Interviewer: The target is a YesN/AraC family two-component response regulator from Paenibacillaceae, possibly a single domain of it.

Target sequence: MYNARTFSLRLSQYMTLLQPARMEELLAQLELLKVNAHLDAVRFKQQMLFQEVLLQLSASVHRERSASQSTACAEQAASFLRAHYREEITIGMLGDCLNFHPVYIARCMNREYGCSPMEYLLRYRIEQSKLLLMQTSFPIARIAEEVGFNQAPYFSSSFMKLEGISPRQYRQRFS

Starting minibinder: MSHPIIVRSDGVELIFEPDRGLPTEVPATHRRDGDALVVELRFRQPDSDVIEVVTLVLRPAPDAR

How does this design sit?

Designer: Every structure and outcome here is computed, not measured. The binder's second strand pairs with the target's F7, L9 and L11, and its fifth strand with Q13, M15 and L17. Its third and fourth strands lie against target helices, around L27 and F50.

Interviewer: The first trial is S9->P, at a binder loop residue with no stable target contact. Is it predicted to harm or help?

Designer: Neither; it is roughly neutral and is not kept. Proline only grazes the target's Q13, probably adding little.

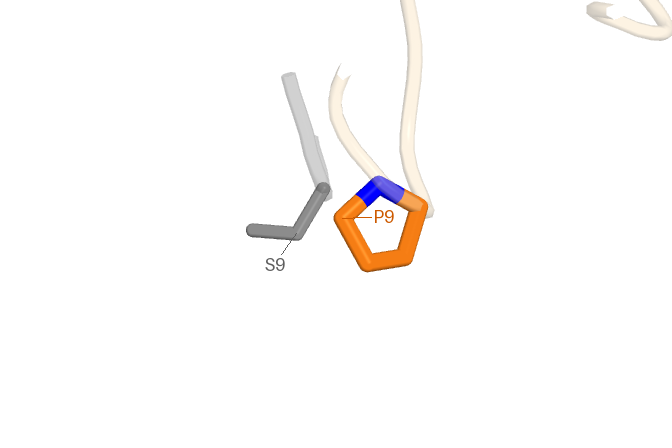
The S9->P edit, with no target residue near enough to draw; close-ups show old side chains in gray, new ones in orange and target residues in blue. Each close-up shows one of several predicted models, with close polar atoms joined by dashes; a bond that most other predictions lack is treated as absent in the text.

Interviewer: Next, S9->P comes with E25->Y. The binder's E25, in the third strand, rests against target F50. Is the prediction better, worse or a tie?

Designer: Better, and this becomes the reference. Y25 lies against the target's L30, Q46 and F50, with a backbone hydrogen bond to Q47. Since P9 did little alone, tyrosine probably deserves the credit: an aromatic ring suits this largely nonpolar patch better than a carboxylate.

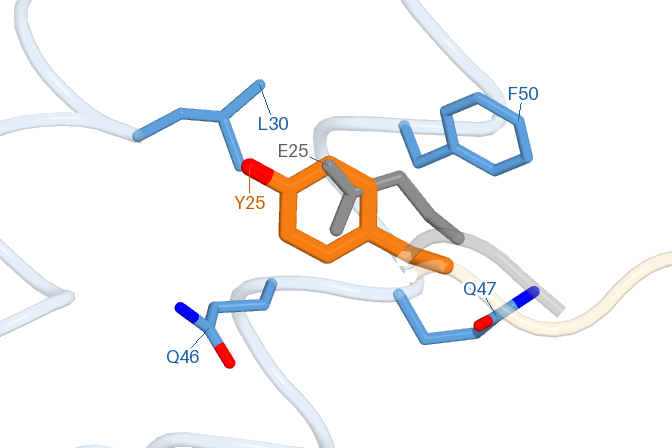
E25->Y, with the old binder laid onto the new pose, beside target L30, Q46, Q47 and F50.

Interviewer: Now G11->L, L22->Y, Y25->Q and L56->V together. The binder's G11 brushes target L11, S12 and Q13; L22 meets Q51; Y25 occupies its patch; and L56 touches L11 and L57. Might we expect poorer binding?

Designer: Yes, far poorer binding is expected, and the variant cannot be placed reliably on the target. Removing the ring and shortening L56 could both cost nonpolar contact, but no edit can be singled out.

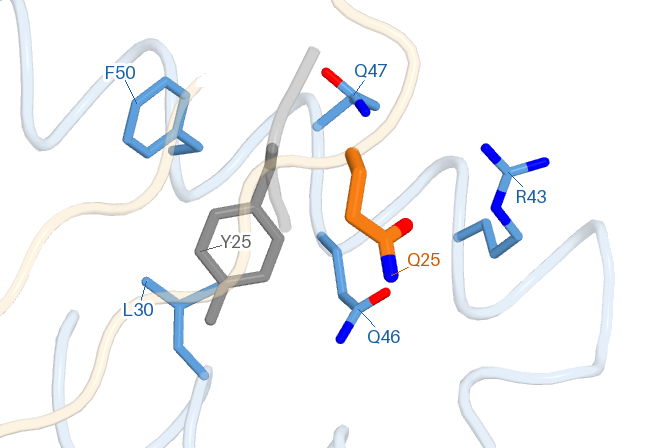
Y25->Q with target L30, R43, Q46, Q47 and F50.

Interviewer: Take L22->P, where the binder's loop leucine leans on target Q51. Is it predicted to bind less well than the reference?

Designer: No, comparable binding is predicted, so the reference stands. Proline still meets Q51, apparently an adequate substitute.

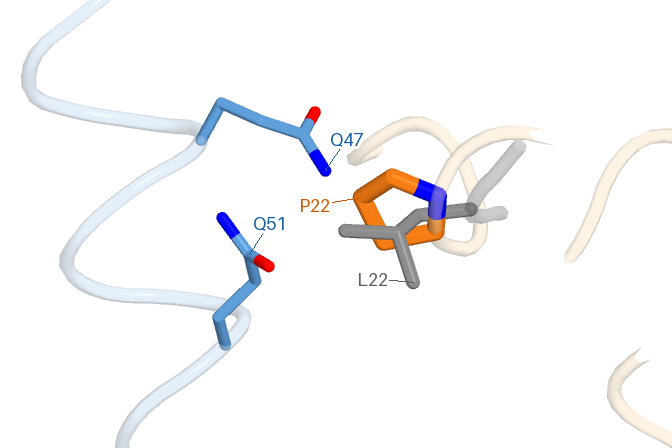
L22->P with target Q47 and Q51.

Interviewer: The binder's A28, in the third strand, has a backbone hydrogen bond to target K34. Does A28->R show enhanced predicted affinity?

Designer: No, diminished. The bond disappears, and arginine only skims the target's E31 and K34. A long, positive side chain may fit poorly beside that lysine.

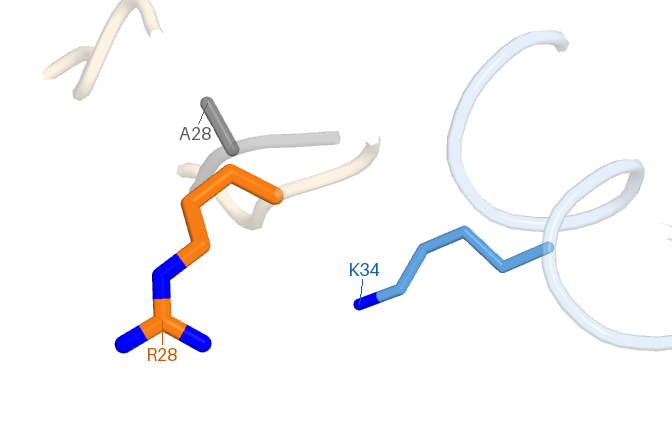
A28->R beside target K34.

Interviewer: Consider S2->H with P27->R. The binder's S2 has no lasting contact, while P27 rests on target K34. Will the modelled binder engage more strongly?

Designer: No, about as strongly, and neither edit is kept. H2 stays free, R27 puts a like charge near the target's K34, and the binder's A28 loses its bond there. Any cost seems small or offset.

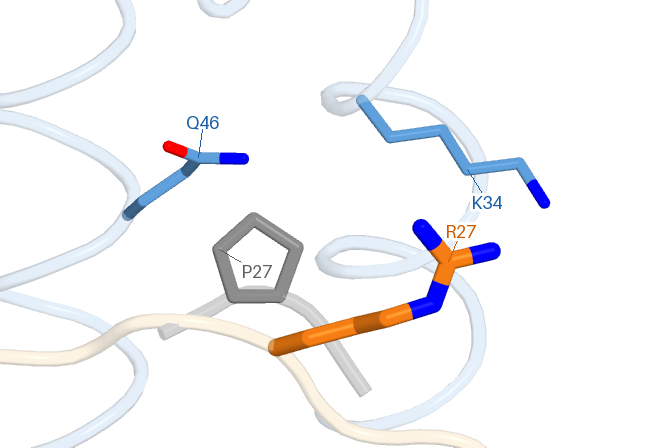
P27->R with target K34 and Q46.

Interviewer: V7->T changes a first-strand binder residue with no regular target partner. Harmful or helpful, by prediction?

Designer: Helpful, giving a new reference. T7 lightly touches the target's R123, while the binder's E13 gains a salt bridge with R82 and contact with Y113. A small polar group may suit those surroundings, though the effect could be indirect.

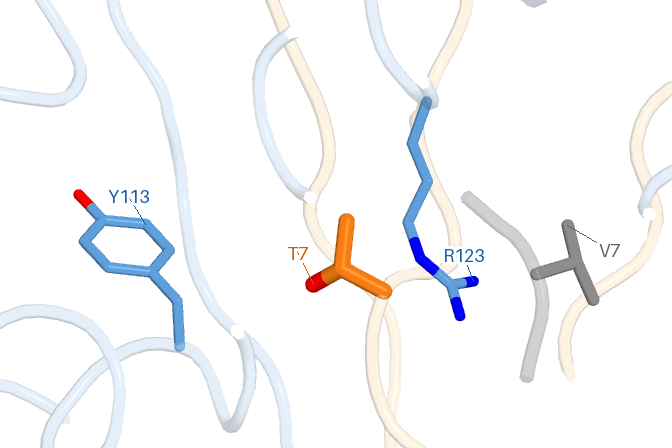
V7->T, with the old binder laid onto the new pose, near target Y113 and R123.

Interviewer: Y25->K replaces the binder's ring against target L30, Q46 and F50. How would you tag the prediction: better, worse or tie?

Designer: Worse, by a large margin. Those contacts and the bond to Q47 vanish, and lysine sits near the target's positive R43. Lost packing and repulsion probably both contribute.

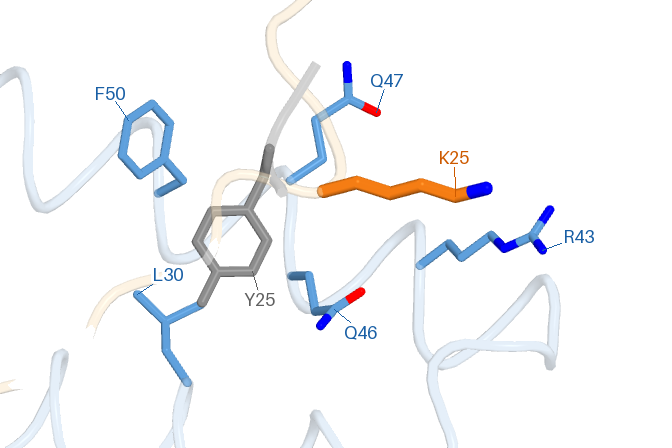
Y25->K with target L30, R43, Q46, Q47 and F50.

Interviewer: The binder's M1 just reaches target L131. Might M1->A be expected to bind more poorly?

Designer: No; predicted binding is similar, and methionine stays. Alanine loses that glancing touch, which seems to matter little.

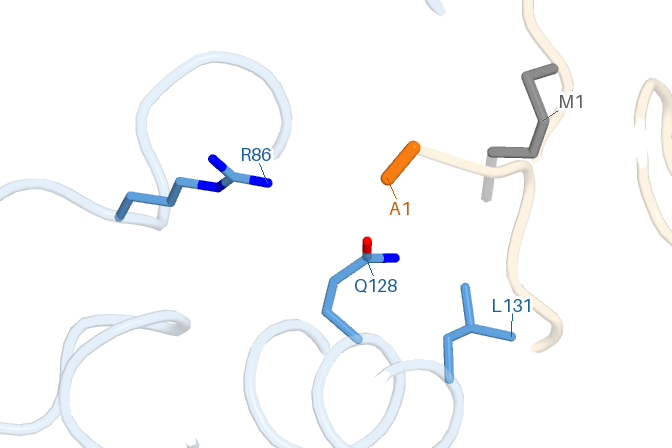
M1->A with target R86, Q128 and L131.

Interviewer: The binder's R59, in the fifth strand, pairs its backbone with target M15 and L17. Is R59->P expected to bind less well than the reference?

Designer: Yes, weaker binding is predicted. The pairing is lost, proline only brushes the target's M15 and T16, and the pose shifts. Proline has no backbone NH to donate, which likely explains the damage.

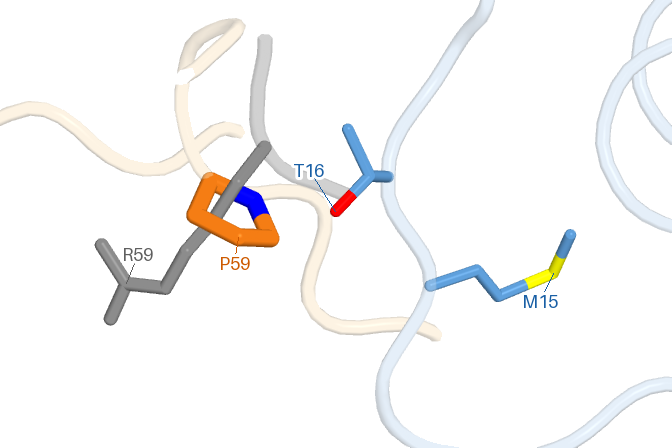
R59->P with target M15 and T16.

Interviewer: Y25->F removes the hydroxyl from the binder's ring at target L30, Q46 and F50. Is modelled affinity enhanced?

Designer: No, diminished. Phenylalanine keeps those contacts and the backbone bond to Q47, although the binder's E13 loses target R82 and Y113. The hydroxyl seems to matter, but the local contacts don't show why.

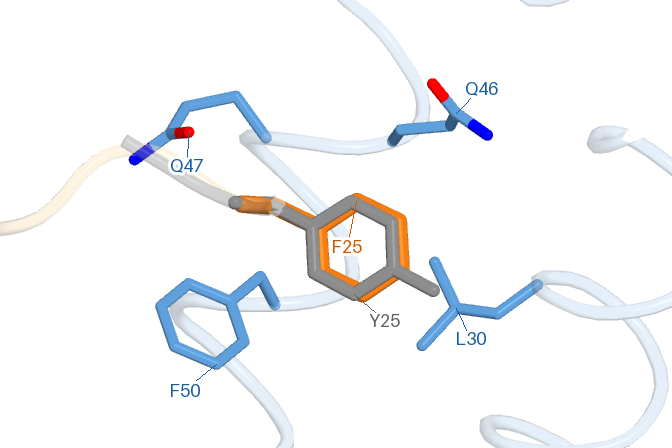
Y25->F with target L30, Q46, Q47 and F50.

Interviewer: Will M1->H, at the binder terminus that grazes target L131, bring stronger predicted engagement?

Designer: No, about as strong, so it is not adopted. Like alanine, histidine finds no lasting partner, suggesting a tolerant position.

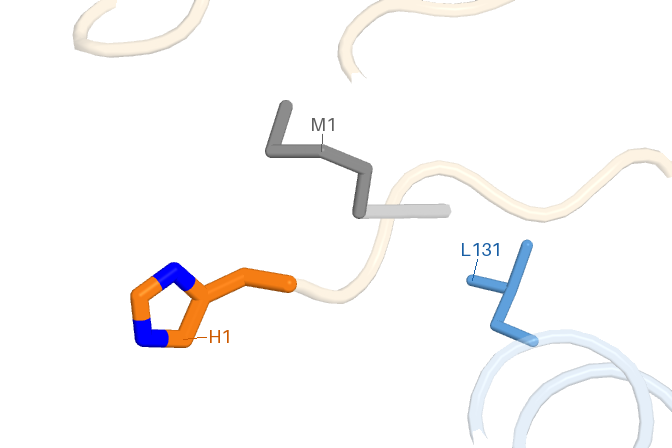
M1->H near target L131.

Interviewer: The binder's V57 pairs its backbone with target Q13 and M15 and lies against Y14. Is V57->T predicted to harm or help?

Designer: Neither, and valine stays. Threonine preserves all those contacts, probably because it has a similar branched shape and also suits a strand.

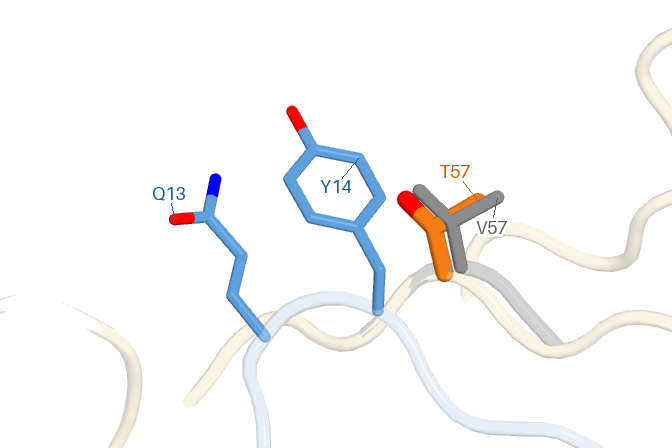
V57->T with target Q13 and Y14.

Interviewer: Then I5->R, where the binder's first strand faintly touches target E127. Is the computed result better, worse or a tie?

Designer: A tie, leaving the reference unchanged. Arginine forms no stable contact, so the opposite charge apparently goes unused.

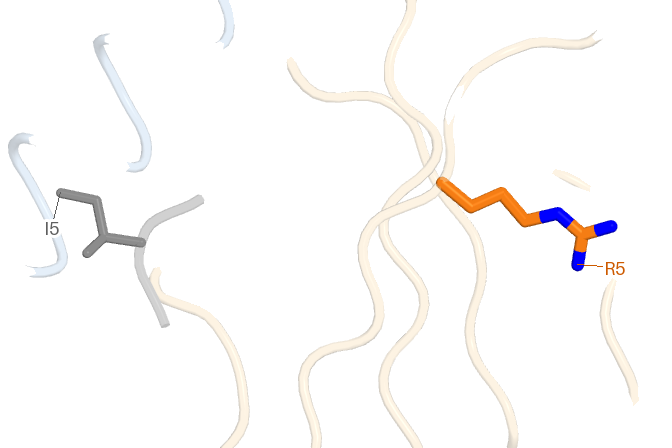
I5->R, with the old binder laid onto the new pose and no target residue near enough to draw.

Interviewer: L22->P returns, on a reference that now carries T7. The binder's leucine still meets target Q51. Might poorer binding be expected?

Designer: No; it is predicted to bind better and becomes the reference. Proline keeps Q51, while the binder's L14 gains target L54 and its A61 gains L18. Loop stiffening might help, but the same edit tied earlier, so any benefit may depend on context.

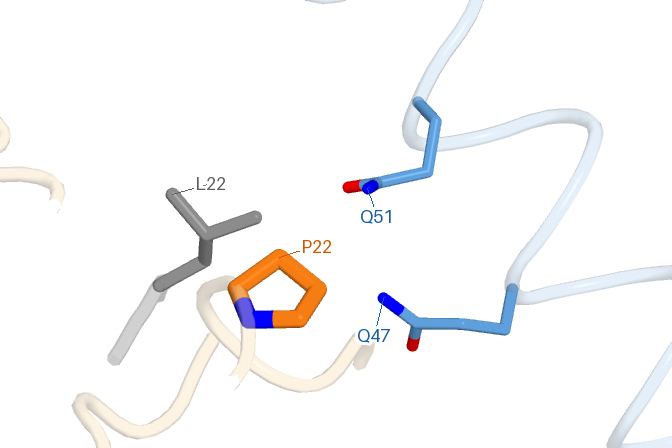
L22->P beside target Q47 and Q51.

Interviewer: Now M1->Q, E17->D, P27->G and V38->I. In this reference, the binder's M1 and V38 have no settled contacts, E17 skims target T6, and P27 rests on K34. Is weaker binding predicted?

Designer: No, better binding is predicted, and all four are carried forward. Q1, G27 and I38 hold no target contact, and D17 still skims T6. Elsewhere, the binder's D10 and H30 gain backbone hydrogen bonds to target R10 and E31, and L14 reaches L9, while A28 loses its bond to K34. The binder may settle differently, but no single edit can take the credit.

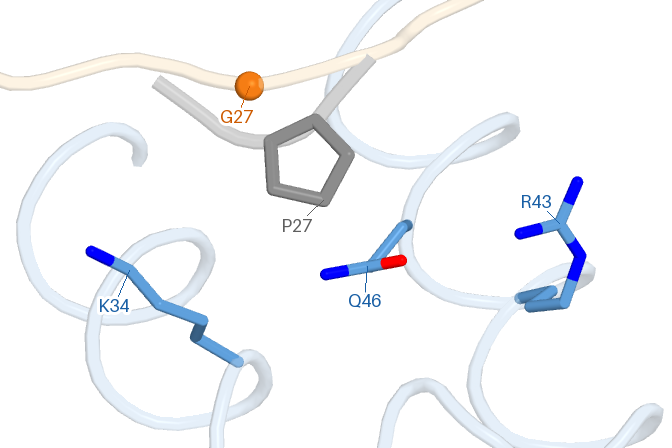
P27->G with target K34, R43 and Q46.

Interviewer: Q45->N shortens a binder loop residue that has no persistent target contact. Does predicted affinity rise above the reference?

Designer: No, it is comparable, and glutamine stays. Asparagine also finds no partner, which probably explains the indifference.

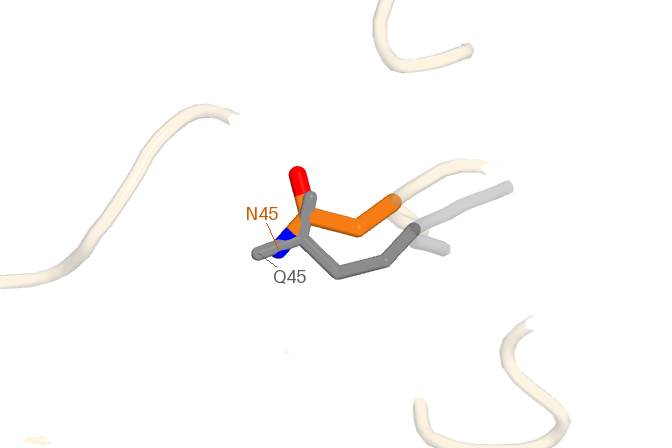
Q45->N, with no target residue near enough to draw.

Interviewer: Will H3->P, at another binder loop position without a target partner, make the modelled binder engage more strongly?

Designer: No, about as strongly, and it is not kept. Proline makes no contact either, so the interface seems to depend little on this position.

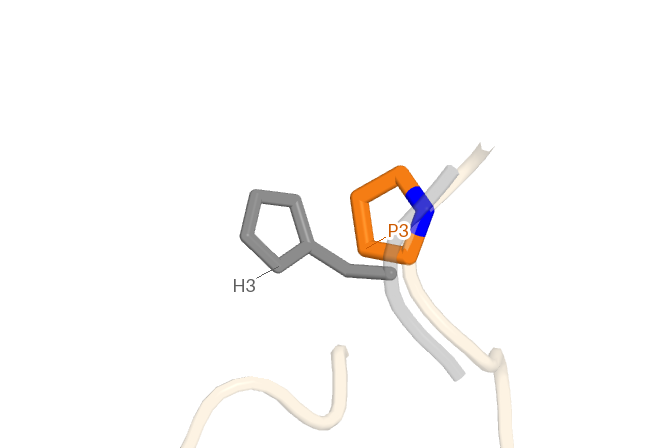
H3->P, with no target residue near enough to draw.

Interviewer: Which design is best overall?

Designer: The one carrying M1->Q, V7->T, S9->P, E17->D, L22->P, E25->Y, P27->G and V38->I. It is predicted to bind far better than the start, with a confidently modelled interface.

Final sequence: QSHPIITRPDGVELIFDPDRGPPTYVGATHRRDGDALIVELRFRQPDSDVIEVVTLVLRPAPDAR

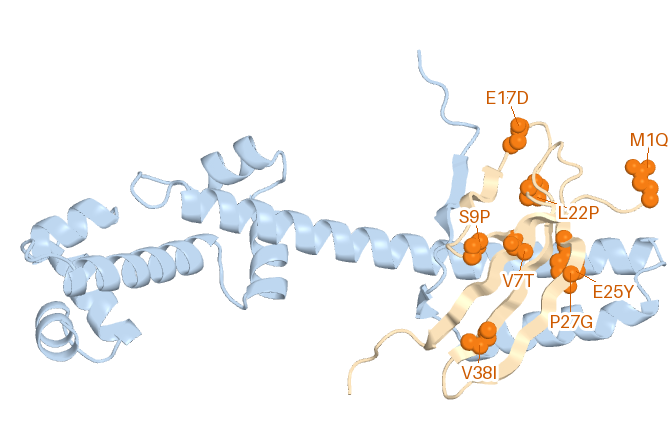
The whole final complex, with the target pale blue, the binder pale orange and side chains that differ from the start as orange spheres.

Interviewer: What does this target want from a binder?

Designer: The predictions favor backbone pairing along the target's strands: binder V12, L14 and F16 with target L11, L9 and F7, and binder V57, R59 and A61 with Q13, M15 and L17. Position 57 accepts valine or threonine, but proline at 59 should be avoided.

They also favor nonpolar cover for the helices. Binder L14 and F16 meet target L54, L37 and V39 meet L27, L41 and F43 meet F50, and L56 meets L57. At the polar margin, binder R32 forms a salt bridge with target E24, and H30 hydrogen-bonds to E31. Most of these positions were never varied, so their roles are read from the structure.

The clearest side-chain preference is tyrosine at binder position 25, against target L30, Q46 and F50; phenylalanine falls short, and lysine far shorter. The predictions also favor threonine at 7 and, in that background, proline at 22. They disfavor arginine at 28, beside target K34, and show little to gain from isolated edits at the binder's loose terminus.